Client: What surface of the target does the binder cover?

Consultant: A mostly helical face of a DUF4143 domain-containing protein from the Terrabacteria group, where aromatic and aliphatic side chains lie among charged ones. Every structure and binding effect here is computed, and none is measured.

Client: The target is: MTEGTECDNISKTLKNDQSEITRKTVSKYIGYLENAFLFYEAKRYDLKGKKYLANNSKYYLCDTSFRYAVNGTRNMDFGRVYENIVYLELRRRGYEVYVGKLYKKEVDFVAKKREAQIYIQVSDNISDEKTFEGEYSPLLAIRDAYPKMIIARTHHETYDYKGVQVVDICRWLRE

The starting 80-residue minibinder is: MDELIREIFRELIRDIDNSSPDDYDFFYRKYQEVTKEIKKKFKKLIEKGGNEEDIEAVKRFFIDFNALFAVFFFLLLDKS

Predicted starting complex, target first:
Amino acid sequence: MTEGTECDNISKTLKNDQSEITRKTVSKYIGYLENAFLFYEAKRYDLKGKKYLANNSKYYLCDTSFRYAVNGTRNMDFGRVYENIVYLELRRRGYEVYVGKLYKKEVDFVAKKREAQIYIQVSDNISDEKTFEGEYSPLLAIRDAYPKMIIARTHHETYDYKGVQVVDICRWLRE
Amino acid sequence: MDELIREIFRELIRDIDNSSPDDYDFFYRKYQEVTKEIKKKFKKLIEKGGNEEDIEAVKRFFIDFNALFAVFFFLLLDKS
């Protein structure tokens, strides 16, 4: 565990000032930094009521080092990895990112930027039969004209299916 | 600060075309080195009593930096 060791090293560096308050303050700020750089909170957005929800937030990793994420295992949940990568990229592009709630179903992301809004479903593989339907069905239930997108590892050019854009994740990340 | 992030993004995308998944450990070590330097600068800023704007700018840069490298590593590993 490097975090405890790093905190001790900072404390030793600051002992020249002989201040217990300074040491406590530094430890507090390092904790804030590490929390802010470990997790992002994505609040839920109720699509029916059009309101933000304070409960049941979803959390995404700030640092998605694949070697750390799969330490000790060879099996990666690529769906979760893809979802986390898309979250981080949406934030980097300047979107506010929420998890959409649609009654009993979830829309992976509701991304908002100024007056723009987009609904996004993320999957690793949609060539399988019912997986594709599971991704686009919640998007079609959203009764507005904002763009709707599925981001997945398709190995194909962007195409449209029933008004939903289907975009290859690697192509999308390069844009 | 935003301009630096854009320059890093362009260079990382170019490096993808000239790299392979075997280069993962090399790039991860470079990422760790830069992360360590950013953390050092953040600690120094707090020790000097840096203002809230400078502290927030460092936080934002580090968040964007991590996102760029997460994208880079994802694309690098996907090449195989």
């Amino acid at each position: 565990m490097t975090e405890g060791t790093e905190c001790d090293n900072i404390s030793k560096t600051l002992k020249n000032d002989q201040s217990e308050i300074t040491r406590k303050t530094v430890s507090k700020y390092i904790g804030y930094l590490e929390n802010a750089f470990l997790f992002y909170e994505a609040k839920r957005y109720d699509l029916k009521g059009k309101k933000y929800l304070a409960n049941n937030s979803k959390y995404y990793l700030c640092d998605t080092s694949f070697r750390y994420a799969v330490n000790g295992t060879r099996n990666m949940d690529f769906g979760r990895v893809y979802e986390n990568i898309v979250y981080l990229e949406l934030r980097r592009r300047g979107y506010e990112v929420y998890v959409g709630k649609l009654y009993k179903k979830e829309v992976d992301f509701v991304a908002k930027k100024r007056e723009a809004q987009i609904y996004i479903q993320v999957s690793d593989n949609i060539s399988d039969e019912k997986t594709f339907e599971g991704e686009y069905s919640p998007l079609l239930a959203i009764r507005d004209a904002y763009p709707k997108m599925i981001i997945a590892r398709t190995h194909h050019e962007t195409y449209d299916y029933k008004g939903v854009q289907v975009v290859d994740i690697c192509r999308w990340l390069r844009e | 600060m935003d301009e630096l992030i854009r320059e890093i993004f362009r260079e990382l995308i170019r490096d993808i075309d000239n790299s392979s998944p075997d280069d993962y450990d090399f790039f991860y070590r470079k990422y760790q080195e830069v992360t360590k330097e950013i953390k050092k600068k953040f600690k120094k800023l707090i020790e000097k009593g840096g203002n809230e704007e400078d502290i927030e700018a460092v936080k934002r840069f580090f968040i964007d930096f991590n996102a760029l490298f997460a994208v880079f590593f994802f694309l690098l590993l996907d090449k195989s």

If Y24W were the only difference from the start, would binding remain the same?

Consultant: No, it is predicted to decrease. Binder Y24, in helix 2, rests against target R67. The tryptophan variant cannot be placed reliably, so its contacts offer no explanation.

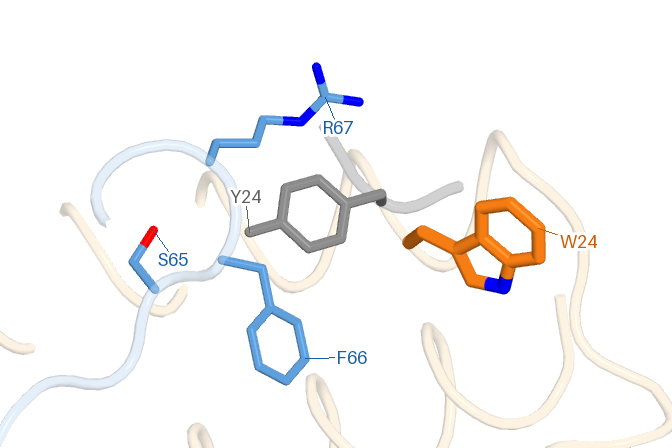
Y24W overlaid on the earlier pose near target F66 and R67, with the old side chain gray, the new one orange and target residues blue. Each close-up shows one of several predicted models, with close polar atoms joined by dashes; the description keeps to bonds found in a majority of the models.

Client: Would the F62N/N66Q variant bind less well than the start?

Consultant: No, it is predicted to bind better, and both mutations carry forward. In binder helix 3, N62 keeps the phenylalanine's contact with target F37 and adds hydrogen bonds to target Y40 and the A36 backbone. Binder Q66 touches target C62, as N66 did. An amide may suit these polar groups, though neither mutation is tested alone.

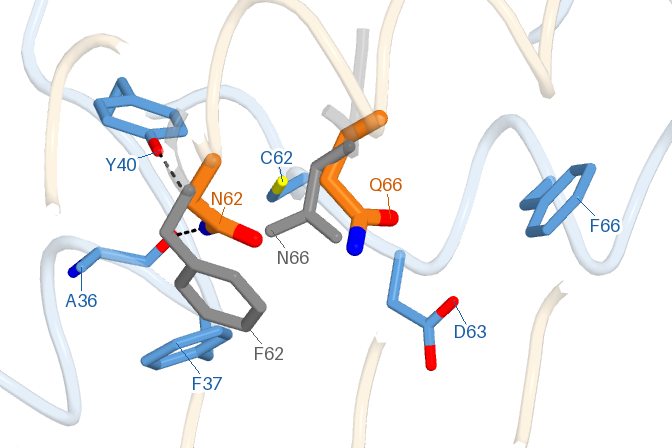
F62N/N66Q beside target A36, F37, Y40 and C62.

Client: How do you rate K39L/N62V/A70Y for binding?

Consultant: Harmful, by prediction. Binder position 39 still touches target F37, and Y70 adds packing and hydrogen bonds to the target backbone at C62 and D63. However, valine cannot make binder N62's hydrogen bonds, and binder R60 nears the like-charged target R91. Either could contribute.

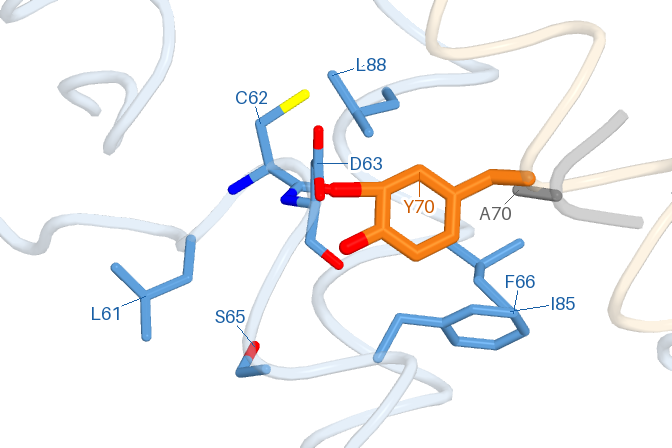
A70Y among target C62, D63, F66, I85 and L88.

Client: If A70Y were the only difference from the best design so far, would binding remain the same?

Consultant: Yes, roughly, in the prediction, so alanine stays. It only grazes target F66 and L88, while tyrosine packs against both and bonds to the target D63 backbone without evident benefit. This suggests the previous step's loss involves its other mutations.

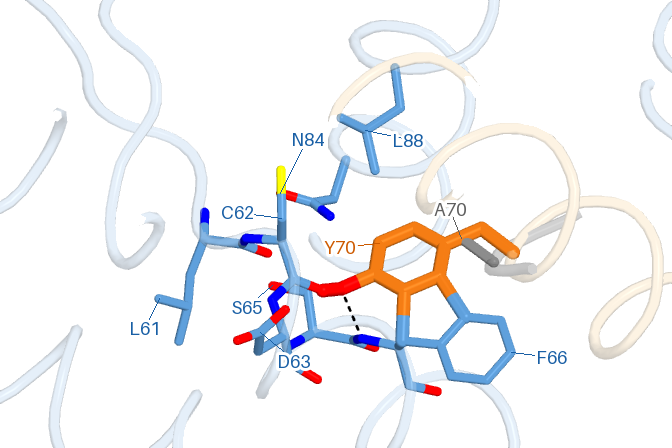
A70Y near target C62, D63, F66 and L88.

Client: Would the A70F variant bind less well?

Consultant: No, about as well, as modelled, and it is not kept. The ring settles against target F66, but again extra bulk brings no clear gain.

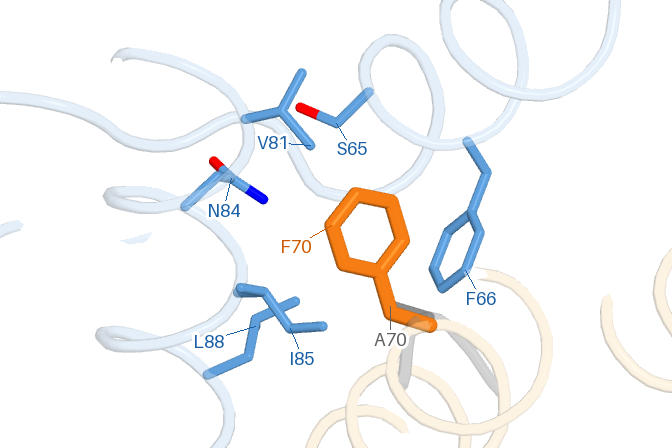
A70F near target F66, I85 and L88.

Client: Rate A67Y as a modification.

Consultant: Very harmful to predicted binding. Binder A67 nestles against target L88 and R92, and the variant has no dependable pose. Tyrosine is probably too large for that space.

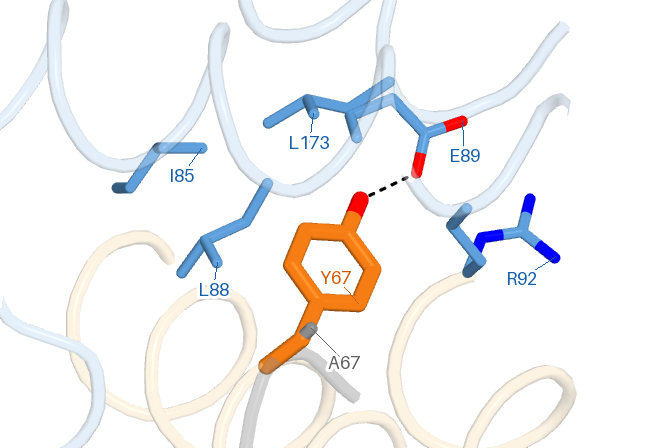
A67Y beside target L88, E89 and R92.

Client: With only F73I/F74G/L77K changed, would binding hold steady?

Consultant: No, it is expected to fall sharply. Binder F74 sits in a hydrophobic patch of target Y82, I85, I169, C170 and L173, while binder F73 and L77 cover target F66 and V70. No reliable pose emerges afterward. Losing the F74 ring is a plausible cause, but all three mutations could contribute.

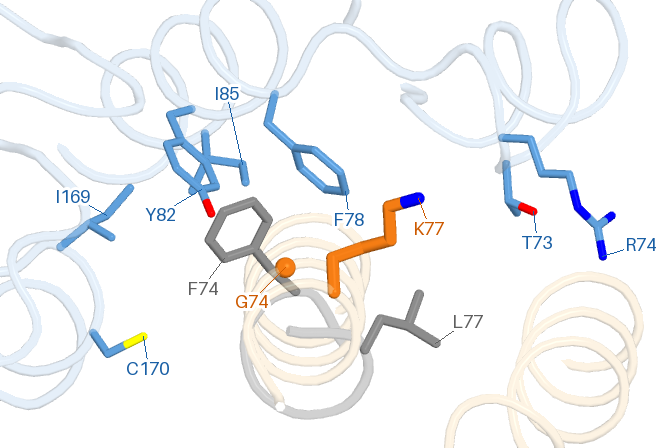
F74G/L77K with target Y82, I85, I169 and C170.

Client: Would the F9R variant bind less well than the best design so far?

Consultant: No, far better by prediction, and it is kept. In binder helix 1, F9 hardly reaches the target, whereas arginine hydrogen-bonds to the backbone of target L173, R174 and E175. Its long, donor-rich side chain seems to suit the carbonyls at the chain's end, despite the positive target R92 nearby.

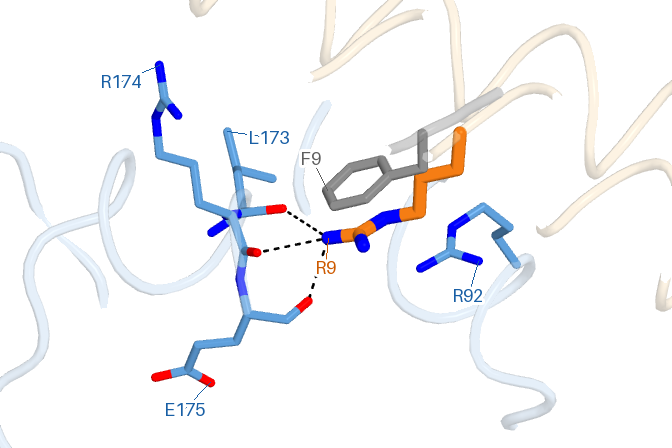
F9R with target R92, L173, R174 and E175.

Client: How does I38S/F42W/N62V rate?

Consultant: Most likely neutral for predicted binding, so it is dropped. Binder S38 gives up target F37, and V62 loses the hydrogen bond to target Y40. Binder W42 retains target L33 and F37 and also reaches E34, which may compensate.

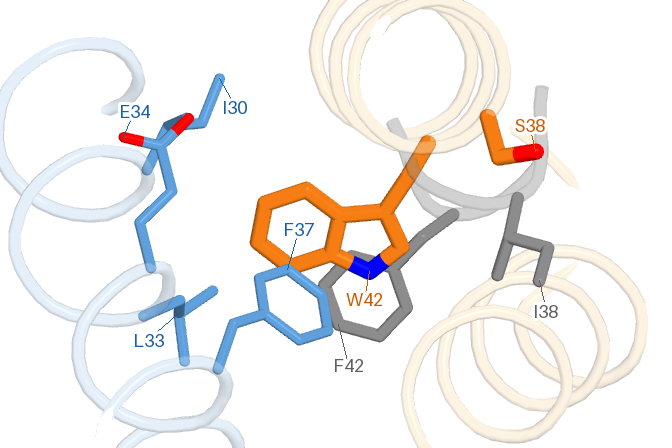
I38S/F42W near target L33, E34 and F37.

Client: If L77M were the only difference, would binding stay the same?

Consultant: Yes, about the same, as computed, and leucine stays. Binder L77 leans on target V70; methionine merely brushes target V70 and N71 in a shifted pose. That contact seems to matter little.

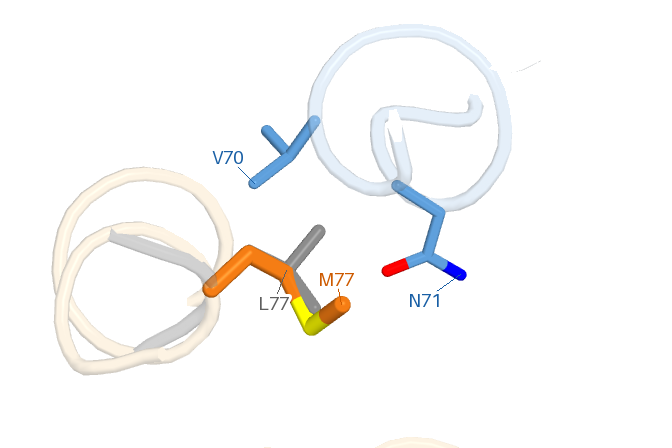
L77M near target V70 and N71, with the old binder overlaid on the new pose.

Client: Would Y24S/D54E/F74L bind less well?

Consultant: Yes, far less well, in the prediction. Binder S24 loses target R67, and position 54 has no lasting contact either way. Binder L74 touches the same patch as phenylalanine but may fill it less fully. The pose also moves, and binder R9 loses its bond to target R174, so the cause is not isolated.

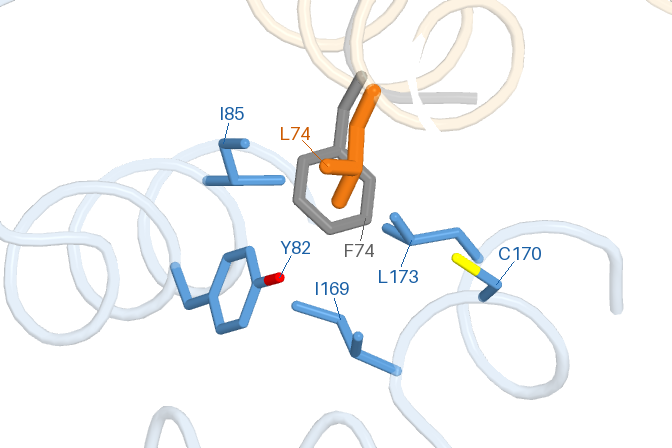
F74L among target Y82, I85, I169 and L173.

Client: Rate F42E/I63W/L68W.

Consultant: Strongly harmful to modelled binding, with no trustworthy pose. Beforehand, binder F42 covers target L33 and F37, binder I63 meets target Y40 and R91, and binder L68 meets target R92. A charge on the hydrophobic surface, or crowding by the tryptophans, could explain it.

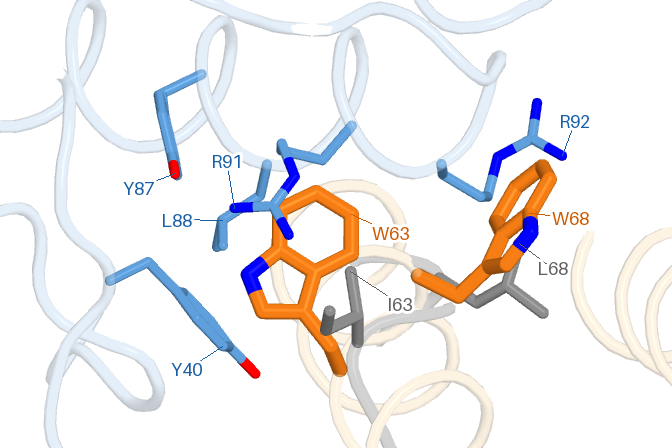
I63W/L68W overlaid on the earlier pose near target Y40, R91 and R92.

Client: If K43A/I63L/A70N were the only changes, would binding remain the same?

Consultant: No, it is predicted to increase, and all three carry forward. Binder position 43 has no steady contact before or after, and L63 keeps target Y40 and R91. Where alanine touched target F66, binder N70 hydrogen-bonds to the side chain and backbone of target T64 and rests on target L88. That polar fit may help, but the pose shifts too, and binder N62 loses its bond to target Y40.

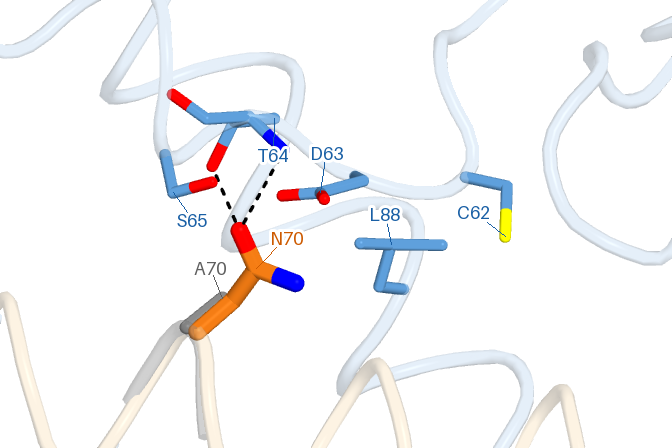
A70N near target C62, T64 and L88, with the old binder overlaid on the new pose.

Client: Would D22S/V71T/L77M bind less well than that?

Consultant: No, it is expected to bind better, and becomes the best design so far. Binder position 22 stays off the interface, T71 touches target L173 as valine did, and binder M77 loses leucine's contact with target Y68. The pose shifts, and binder Q66 gains a hydrogen bond to target Y40. The mutated residues' own contacts don't explain the gain.

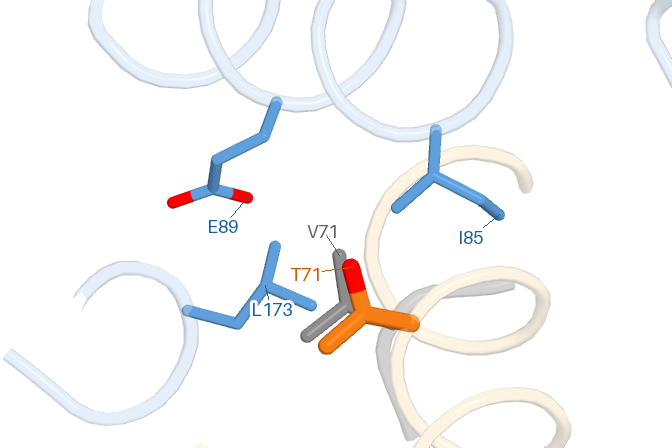
V71T beside target I85, E89 and L173.

Client: How would you rate Y24E/L68E?

Consultant: Harmful, the prediction says. Binder position 24, by now without a steady contact, gains a salt bridge to target R67, and position 68 adds one to its packing partner, target R92. But the pose shifts, and binder Y28 and Q66 lose hydrogen bonds to target D63 and Y40, respectively. Salt bridges compete with water and may not repay those losses.

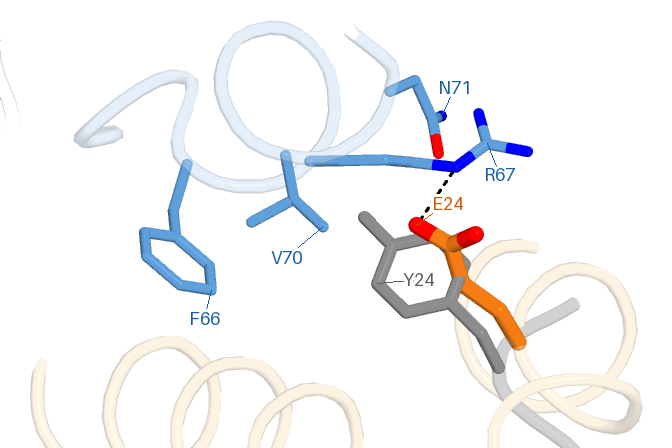
Y24E near target F66, R67 and V70.

Client: With just I13L/Y24W/T35S, would binding be unchanged?

Consultant: Yes, roughly, as modelled, so they are not adopted. Binder position 13 still skims target R174, and S35 loses a faint contact with target F37. Binder W24 reaches target A69. Unlike in the first step, it has no contact with target R67 to disrupt, which may explain the tolerance.

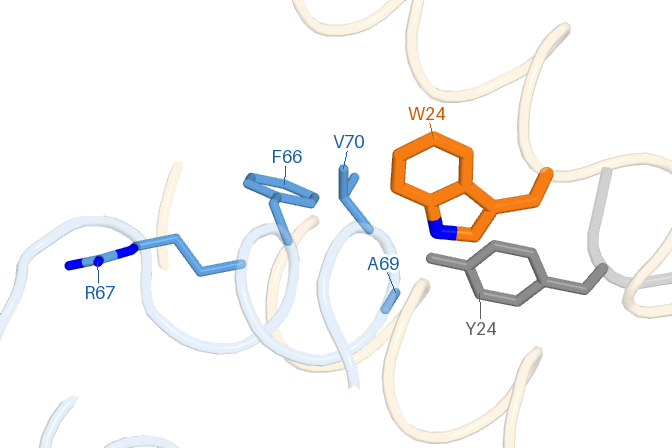
Y24W near target R67, A69 and V70.

Client: Would N62Y/L63I/F74I bind less well?

Consultant: Yes, predicted binding is far weaker. Binder positions 62 and 63 keep their partners, but I74 holds only target Y82 and I85, losing I169 and L173. The shorter side chain probably cannot span the patch, although hydrogen bonds from binder Y28, R60 and N70 are also lost.

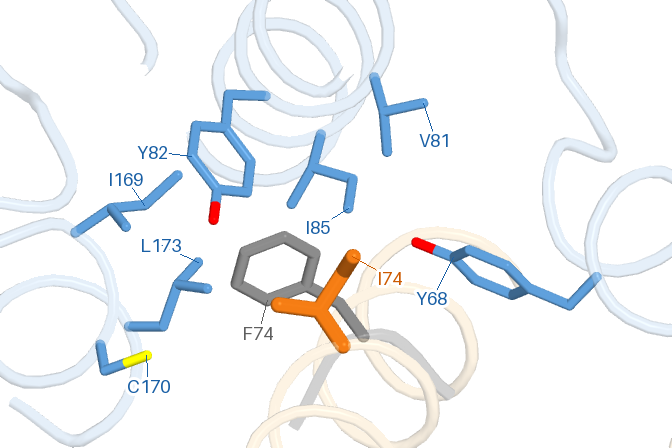
F74I with target Y82, I85, I169 and L173.

Client: Which design is best overall?

Consultant: The one carrying F9R/D22S/K43A/F62N/I63L/N66Q/A70N/V71T/L77M. It has a confidently modelled interface and is predicted to bind far better than the start.

Its sequence is: MDELIREIRRELIRDIDNSSPSDYDFFYRKYQEVTKEIKKKFAKLIEKGGNEEDIEAVKRFNLDFQALFNTFFFLLMDKS

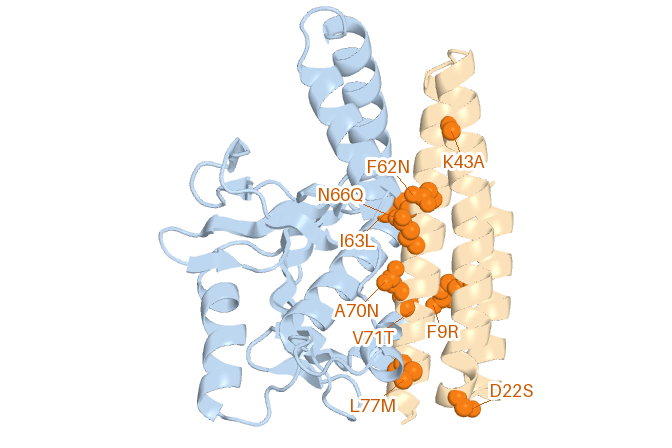
The final complex, with the target pale blue, the binder pale orange and side chains that differ from the start as orange spheres.

Client: What does this target want from a binder?

Consultant: The predictions favor hydrophobic anchors flanked by hydrogen bonds. Binder F74 spans the target's Y82, I85, I169 and L173 patch, binder F42 covers target L33 and F37, and a small binder A67 fits against target L88 and R92. Arginine at binder position 9, reaching the target's terminal backbone, gives the clearest single gain. Amides at binder positions 62, 66 and 70, near target F37, Y40 and T64, are also favored, though only tested in combinations.

The predictions argue against bulk at binder position 67 and, from combined mutations, against shrinking F74 or pairing a charge at 42 with tryptophans at 63 and 68. Rings at binder position 70 add no clear benefit, and glutamates at 24 and 68 together are disfavored despite their salt bridges.